Target, UPF0235 protein Cpha266_2081 from Chlorobiaceae: MMISGVEISEKSGSAVFRLKAQPRSSKSAISGAYNGGVKVNLKAAPVDDAANRECCDLFAKVLSVSSSRLTILSGKSSKNKTIKVEGLGAEEVALLLRPYL

Starting minibinder: GPEREVDALIRAVKAGEPGNPVARFAVALYRRDRRALRAFERHIDEVARLAALIAQGGTPESRRARRRFRRIMSRHLRRHPRAARILRELLAQ

Co-folded model of the target and the binder:
């Protein structure tokens, strides 16, 4: 799948990709690609569960899945996070992200 | 013809259906009609941009975007009748 500048891997049928959070933003939205990952604006501060929940809620809408299928694999207290999407492959996630990149 | 499917897609775009309807259609093609997906890939970025303008609504730019969107999608679906069925099924869900 061709997404400019975003690397998406797949583990057991579930896509995994990196994101860079821009906290304390005025909106919750994807703002493009950055350093092989997805750049996102989040309203929450980066150091609490609200940011992780907001991130999962954002991608649930973008990827058309329940937020329960999204897991922060690493970086729960960091702007640099890794997210897994249960049951969507890398190509499907790439296509769903394309309008936002 | 594919006009019903295209009008339903435009309605989904305007209604703010869950997810991005153009992207969801591309995923459905990935799963069920890779030849149609390859042909559609040439249009995905333009069609997505036009969908965003359609969703805003209420302007001459939005109306022009709707006409262009309809032209592109109708031509694609006429060339790919199976893709038209796939879109119809997707939007019925």
């Amino acid at each position: 799948m061709m997404i400019s500048g975003v690397e998406i891997s797949e583990k057991s049928g579930s896509a995994v990709f990196r994101l860079k959070a821009q906290p304390r933003s005025s909106k919750s939205a994807i703002s493009g690609a950055y350093n092989g990952g997805v750049k996102v604006n989040l309203k929450a501060a980066p150091v609490d569960d609200a940011a992780n929940r907001e991130c999962c809620d954002l991608f649930a809408k973008v990827l058309s899945v329940s937020s329960s299928r999204l897991t922060i694999l690493s970086g729960k207290s960091s702007k640099n996070k890794t997210i897994k999407v249960e049951g969507l492959g890398a190509e499907e996630v790439a296509l769903l992200l394309r309008p936002y990149l | 013809g594919p006009e019903r499917e295209v009008d339903a897609l435009i309605r989904a775009v305007k209604a703010g259906e869950p997810g991005n309807p153009v992207a969801r259609f591309a995923v459905a093609l990935y799963r069920r009609d890779r030849r149609a997906l390859r042909a559609f890939e040439r249009h995905i970025d333009e069609v997505a941009r036009l969908a965003a303008l359609i969703a805003q609504g209420g302007t001459p730019e939005s109306r022009r975007a709707r006409r262009r969107f309809r032209r592109i999608m109708s031509r694609h679906l006429r060339r790919h009748p199976r893709a038209a069925r796939i879109l119809r099924e997707l939007l019925a869900q």

All structures and outcomes were computed rather than measured, with each effect obtained by comparing predicted interfaces.

## Variant 1

The binder sequence containing p.Asn20Glu and p.Val27Leu was predicted to bind more loosely than the starting design, which remained the reference. Both positions lay in the binder's second helix. Asn20 had rested against target Pro99, whereas glutamate only grazed target Ser64 and Tyr100. Leu27 kept valine's contacts with target Glu92 and Leu96 but lost Leu95. Either loss of packing could have been responsible.

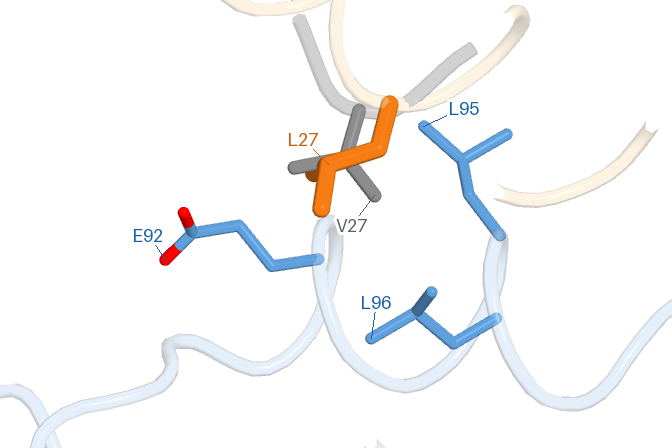
The p.Val27Leu site, with the old side chain in gray, the new one in orange, and target Glu92, Leu95 and Leu96 in blue. In every panel, a dashed line is a polar contact in that particular model; only those that persist from model to model count as bonds in the text.

## Variant 2

The variant combining p.Gly19Asp and p.Ala48Gly was expected to bind on par with the reference and was not carried forward. Binder Gly19 had brushed target Lys61 and Ser64, and aspartate brushed only Lys61. In the third helix, Gly48 gave up alanine's contact with target Pro99. Binder Ala23 also lost Pro99, while binder Arg24 gained a hydrogen bond to target Ser64, so gains and losses may have cancelled.

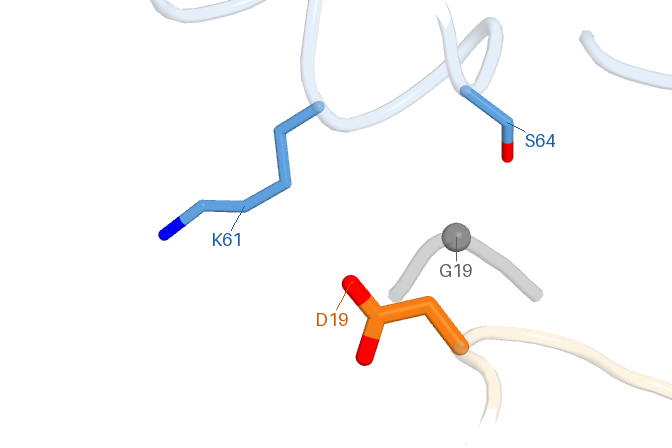
The p.Gly19Asp site with target Lys61 and Ser64.

## Variant 3

The p.Asn20Met edit amounted to a downgrade in predicted binding and was dropped. Methionine exchanged asparagine's packing against target Pro99 for glancing contacts with target Lys61, Val62 and Tyr100. Its flexible, largely nonpolar side chain apparently found no snug seat there.

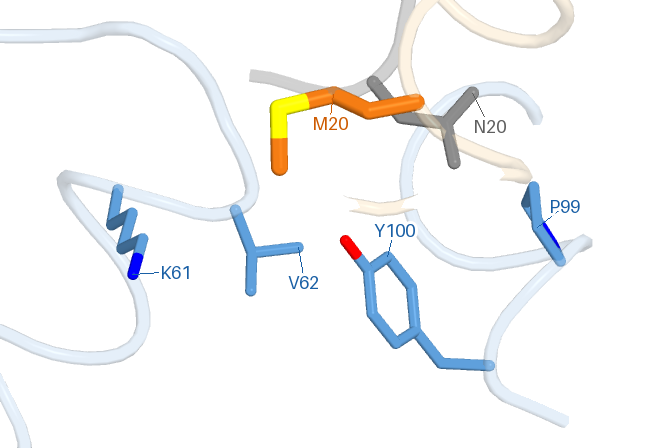
The p.Asn20Met site with target Lys61, Val62, Pro99 and Tyr100.

## Variant 4

The sequence containing p.Asn20Gln was predicted to bind far more tightly and became the reference. In place of asparagine's contact with target Pro99, glutamine formed hydrogen bonds to the target's Lys61 backbone and to Ser64 in the adjoining loop. The extra methylene probably brought the amide within reach of these partners. Length alone seemed insufficient, since glutamate and methionine have similar reach but lack the amide's hydrogen bond donor.

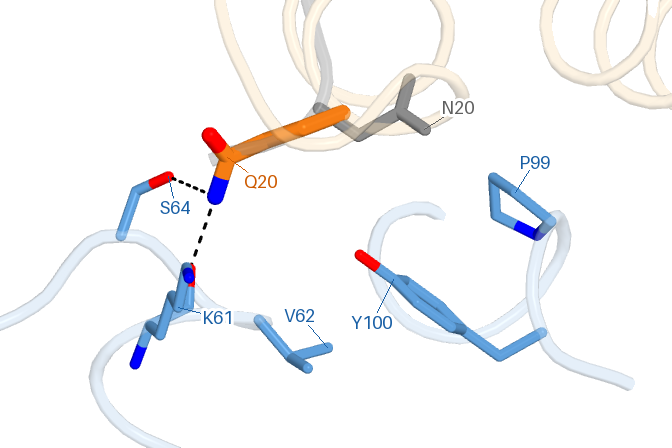
The p.Asn20Gln site with target Lys61, Val62, Ser64, Pro99 and Tyr100.

## Variant 5

The p.Tyr30Lys variant was expected to bind much more weakly than the reference and was set aside. In the binder's second helix, Tyr30 had lain against target Glu91, Glu92 and Leu95. Lysine retained these neighbours and added a salt bridge to Glu91, while binder Arg24 gained contact with target Ser64. A charge pair presumably could not replace the broad, rigid surface of the ring.

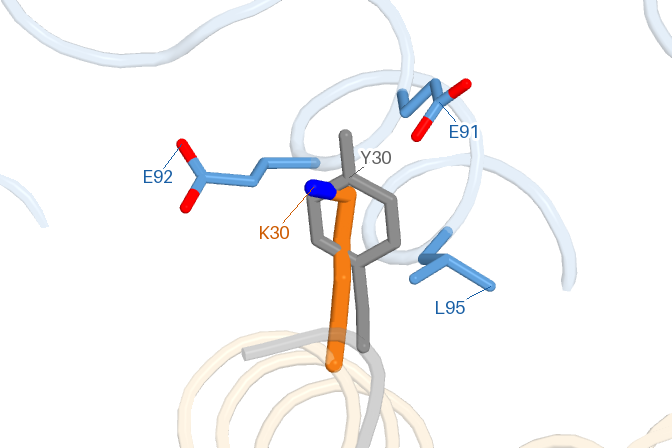
The p.Tyr30Lys site with target Glu91, Glu92 and Leu95.

## Variant 6

The p.Ala26Leu edit was a large downgrade in modelled binding and was not kept. Both alanine and leucine contacted target Leu95 from the second helix, and a close approach of like charges between binder Glu41 and target Glu91 disappeared. These contacts did not explain the decline, although leucine may have been too bulky for the space.

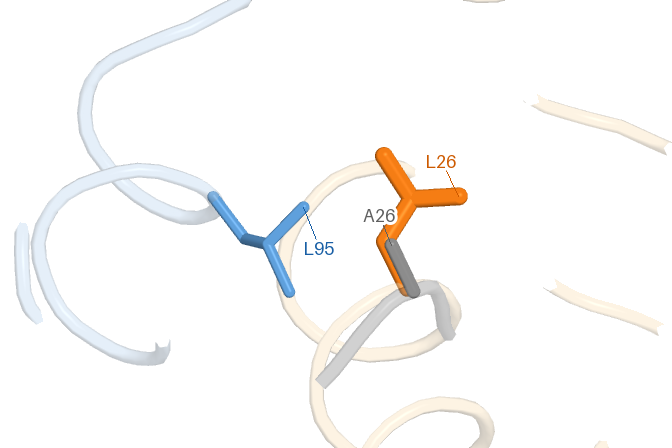
The p.Ala26Leu site with target Leu95.

## Variant 7

The sequence containing p.Ala23Phe and p.Val27Arg was predicted to bind far more loosely, so the reference stood. Binder Ala23 had nestled against target Leu96 and Pro99, and binder Val27 against target Glu92, Leu95 and Leu96. The variant could not be placed reliably on the target. Crowding by the ring or burial of arginine's charge among leucines was plausible, but the edits were not separated.

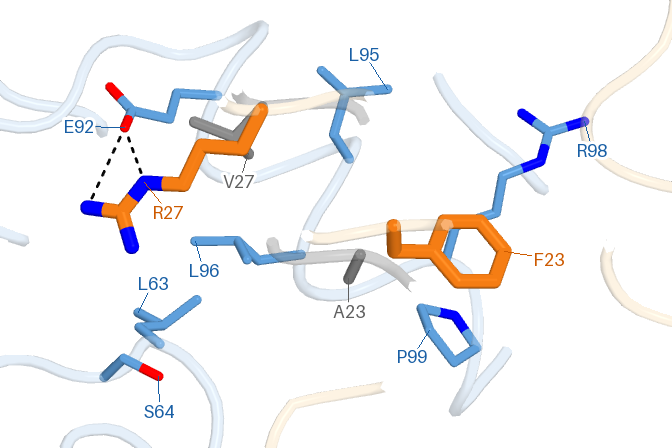
The p.Ala23Phe and p.Val27Arg sites with target residues including Glu92, Leu95, Leu96 and Pro99.

## Variant 8

Weaker binding was expected of the p.Tyr30His variant, and the reference was retained. Histidine preserved tyrosine's contacts with target Glu91 and Leu95 but not with Glu92. The penalty was milder than with lysine, suggesting that a smaller aromatic ring supplied part of the packing that tyrosine provided.

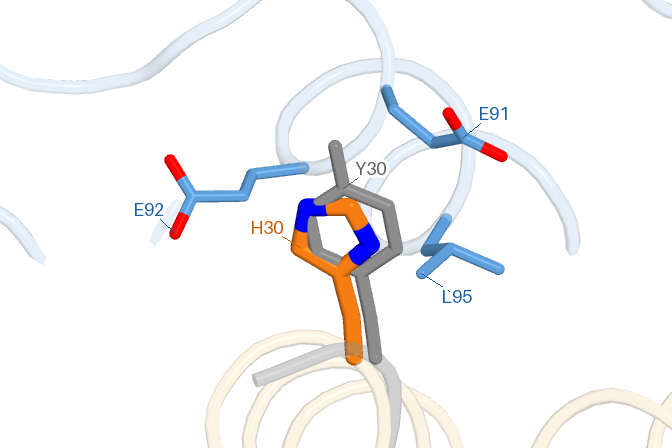
The p.Tyr30His site with target Glu91, Glu92 and Leu95.

## Variant 9

Together, p.Ala23Met and p.Ala26Thr represented a severe downgrade in predicted binding, and neither was adopted. Binder Ala23 had faced target Leu96 and Pro99, with binder Ala26 against target Leu95. No dependable arrangement of the new complex emerged. Both edits enlarged small residues on the same helical face, and either might have held the binder away from the target.

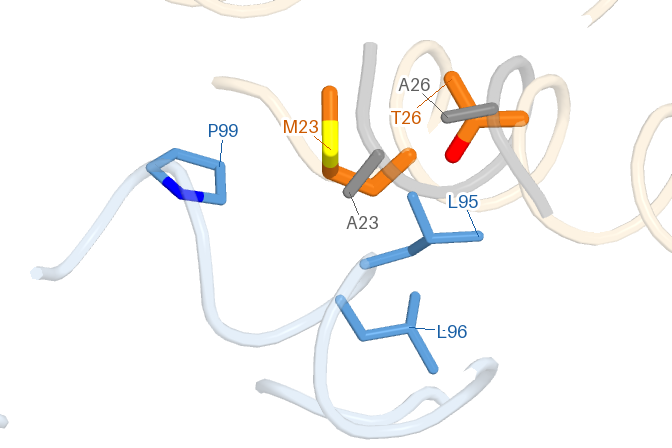
The p.Ala23Met and p.Ala26Thr sites with target Leu95, Leu96 and Pro99.

## Variant 10

The sequence containing p.Gln20Arg was computed to bind far more loosely, and glutamine was kept. Arginine still formed a hydrogen bond to target Ser64 but lost the one to the target's Lys61 backbone. This suggested that the backbone bond mattered, and that the longer, charged side chain lacked the geometry to make it.

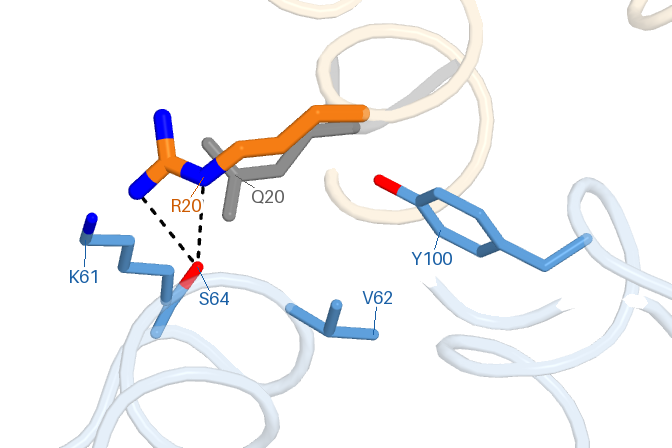
The p.Gln20Arg site with target Lys61, Val62, Ser64 and Tyr100.

## Variant 11

The p.Tyr30Arg variant was expected to show much weaker binding than the reference and was discarded. Arginine lay against target Glu91 and Leu95 and formed a salt bridge with Glu91, but lost tyrosine's contact with Glu92. Binder Glu41 also no longer sat near the like charge of target Glu91. As with lysine, better charge matching seemed a poor exchange for the aromatic ring.

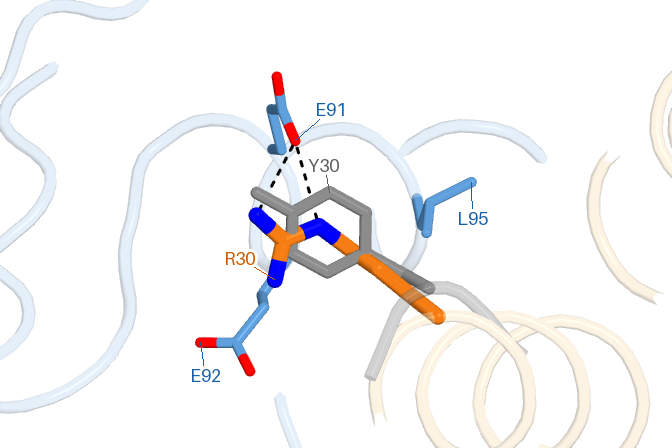
The p.Tyr30Arg site with target Glu91, Glu92 and Leu95.

## Variant 12

The pairing of p.Glu17Met and p.Ala23Ile was a major downgrade in computed binding and was not retained. Glu17, in a binder loop, had leaned on target Lys61 and formed a salt bridge with it, while binder Ala23 had met target Leu96 and Pro99. The variant's placement was too uncertain to assign contacts. Every enlargement of position 23 had now coincided with such uncertainty, hinting at limited room, though always alongside another edit.

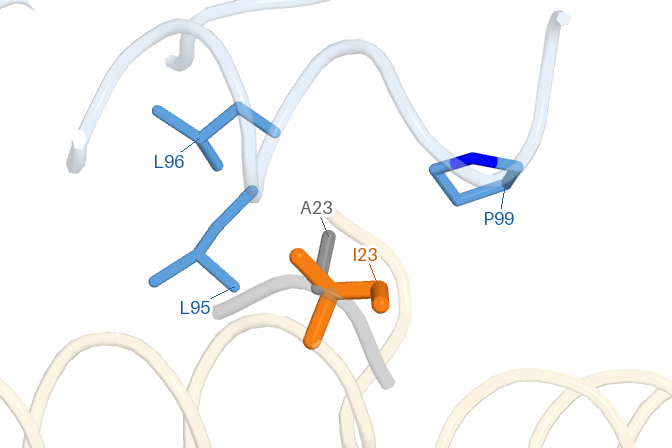
The p.Ala23Ile site with target Leu95, Leu96 and Pro99.

## Variant 13

The sequence containing p.Glu17Arg was predicted to bind much more loosely, leaving the reference unchanged. Glutamate's packing and salt bridge with target Lys61 gave way to marginal contacts with target Leu58, Lys61 and Tyr100. The edit probably suffered from placing a positive charge near lysine while offering no firm packing in return.

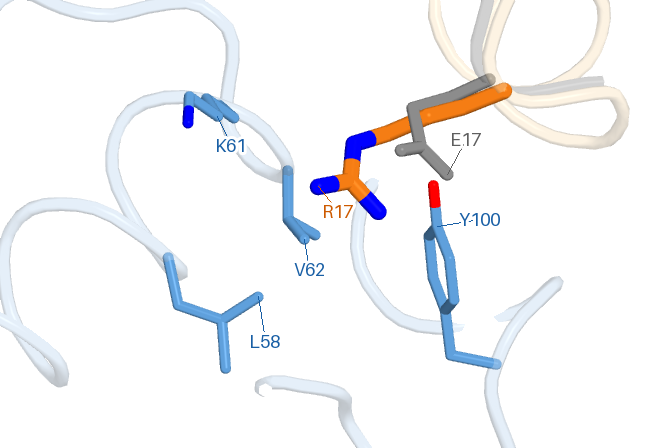
The p.Glu17Arg site with target Leu58, Lys61, Val62 and Tyr100.

## Variant 14

The p.Ile44Tyr variant was expected to bind about as well as the reference, which kept isoleucine. From the binder's third helix, Ile44 had contacted target Arg98. Tyrosine spread across target Leu95, Arg98 and Pro99 and formed a hydrogen bond to the Leu95 backbone. The position appeared to have room for a ring, but the contacts did not explain why no gain followed.

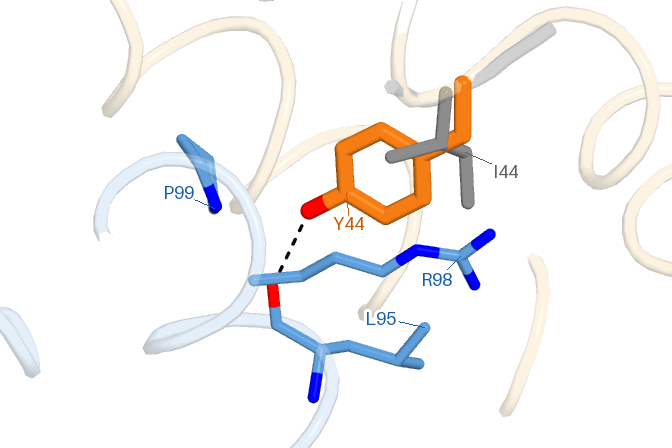
The p.Ile44Tyr site with target Leu95, Arg98 and Pro99.

## Variant 15

The combination of p.Glu17Leu and p.Ala23Gly was an upgrade in predicted binding, and both edits joined p.Asn20Gln in the reference. Binder Leu17 gave up the salt bridge to target Lys61 but settled against Lys61 and Val62. Binder Gly23 only skimmed target Leu95, Leu96 and Pro99, where alanine had made firmer contact with Leu96 and Pro99.

Elsewhere, binder Gln20 gained a backbone hydrogen bond to target Tyr100, and binder Val22 and Arg24 met target Pro99 and Ser64, respectively. Nonpolar packing may have replaced the charge pair while glycine let the helix sit closer, but neither edit could be credited alone.

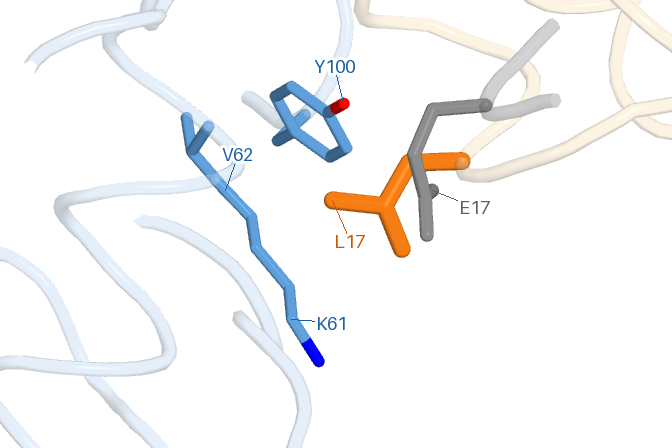
The p.Glu17Leu site with target Lys61, Val62 and Tyr100.

## Variant 16

The sequence containing p.Gly19Asp and p.Arg31Trp was predicted to bind far more loosely than the new reference and was dropped. Binder Gly19 had lightly touched target Pro99 and Tyr100, and binder Arg31 had formed a salt bridge with target Glu92. The variant had no trustworthy modelled position. Tryptophan could not supply that bridge, but aspartate, although tolerated in variant 2, might also have fitted poorly among its changed neighbours.

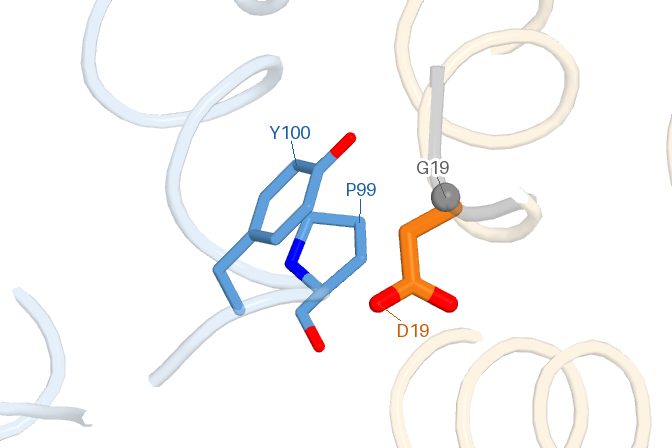
The p.Gly19Asp site with target Pro99 and Tyr100.

## Variant 17

Much weaker binding was expected of the p.Ile44Asp variant, and it was not carried forward. Aspartate kept isoleucine's contact with target Arg98 and added a salt bridge to it, so the contacts alone did not account for the result. Binder Asp45 already paired with Arg98 in the reference, and another acid may have added little while sacrificing the nonpolar surface that isoleucine and tyrosine both offered.

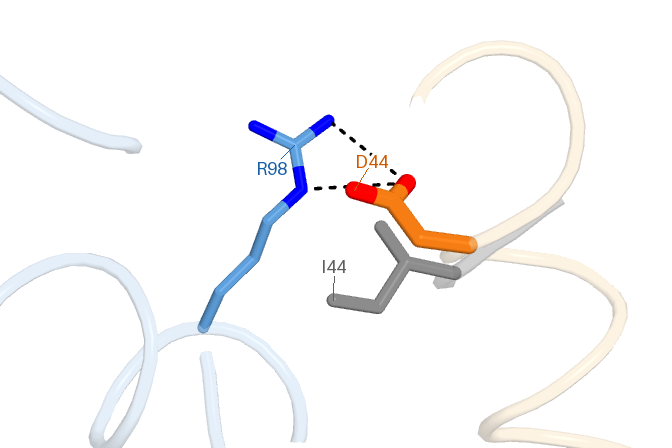
The p.Ile44Asp site with target Arg98.

## Variant 18

Jointly, p.Leu17Val and p.Arg24Tyr were a large downgrade in modelled binding, and the reference stood. The shorter Val17 contacted target Tyr100 instead of Lys61 and Val62. Binder Tyr24 kept arginine's contact with target Ser64 and added Leu96. Binder Gln20 lost its hydrogen bond to the target's Lys61 backbone, a plausible cause that echoed variant 10, though either edit could have disturbed it.

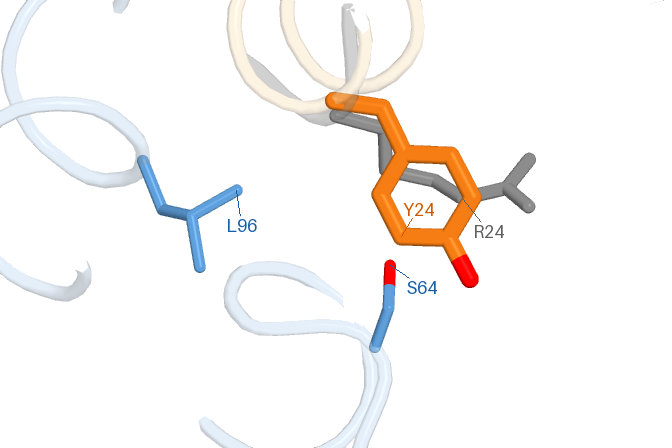
The p.Arg24Tyr site with target Ser64 and Leu96.

## Variant 19

The sequence containing p.Tyr30Asn was computed to bind far more loosely and was set aside. Whereas tyrosine had covered target Glu91, Glu92 and Leu95, asparagine made no consistent contact, and the binder shifted on the target. The short polar side chain presumably could not span the gap, implying that the ring helped to position the binder.

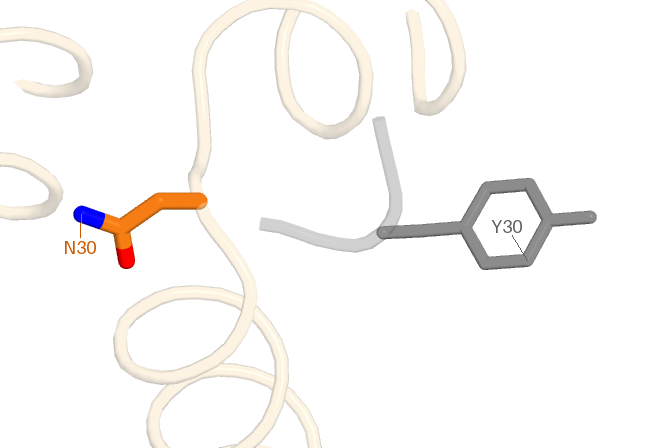
The p.Tyr30Asn site, with the old binder superimposed on the new pose and no target residue near enough to be drawn.

## Final design and target preferences

The best design was variant 15, which carried p.Glu17Leu, p.Asn20Gln and p.Ala23Gly. It was predicted to bind far more tightly than the starting design, and its interface was modelled with confidence.

Final minibinder: GPEREVDALIRAVKAGLPGQPVGRFAVALYRRDRRALRAFERHIDEVARLAALIAQGGTPESRRARRRFRRIMSRHLRRHPRAARILRELLAQ

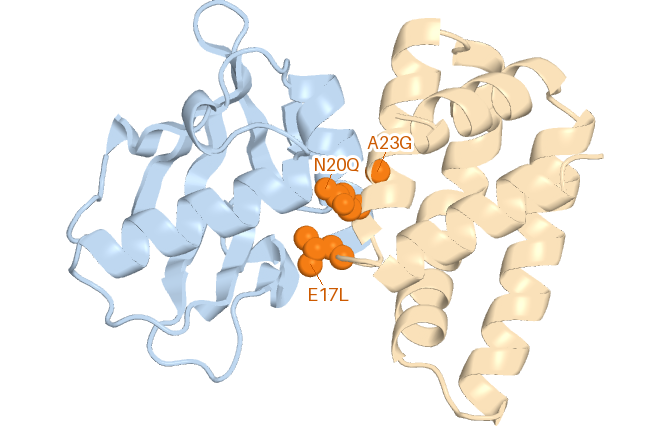
The whole final complex, with the target in pale blue, the binder in pale orange and side chains that differ from the start as orange spheres.

Around target Lys61, Val62 and Ser64, the predictions favored glutamine at binder position 20, the only edit that improved the design on its own, probably through its amide's reach and hydrogen bonding. They also favored leucine at binder position 17 in combination with glycine at 23.

Along the target's helical stretch from Glu91 to Tyr100, they favored close packing flanked by salt bridges. The binder's small Ala26, nonpolar Val27 and Leu37, and aromatic Tyr30 gathered around target Leu95, while binder Val22 and Ala48 met target Pro99. Binder position 44 suited a large uncharged residue, isoleucine or tyrosine, against target Arg98. Binder Arg31 and Asp45 paired with target Glu92 and Arg98, respectively, although neither pair was tested in isolation.

In the binder, the predictions disfavored replacing Tyr30, disturbing Gln20, placing arginine at 17 and adding bulk at 26, and paired edits suggested similar caution about bulk at 23 and 27. At positions 30 and 44, they consistently favored keeping aromatic or nonpolar packing over trading it for a new salt bridge.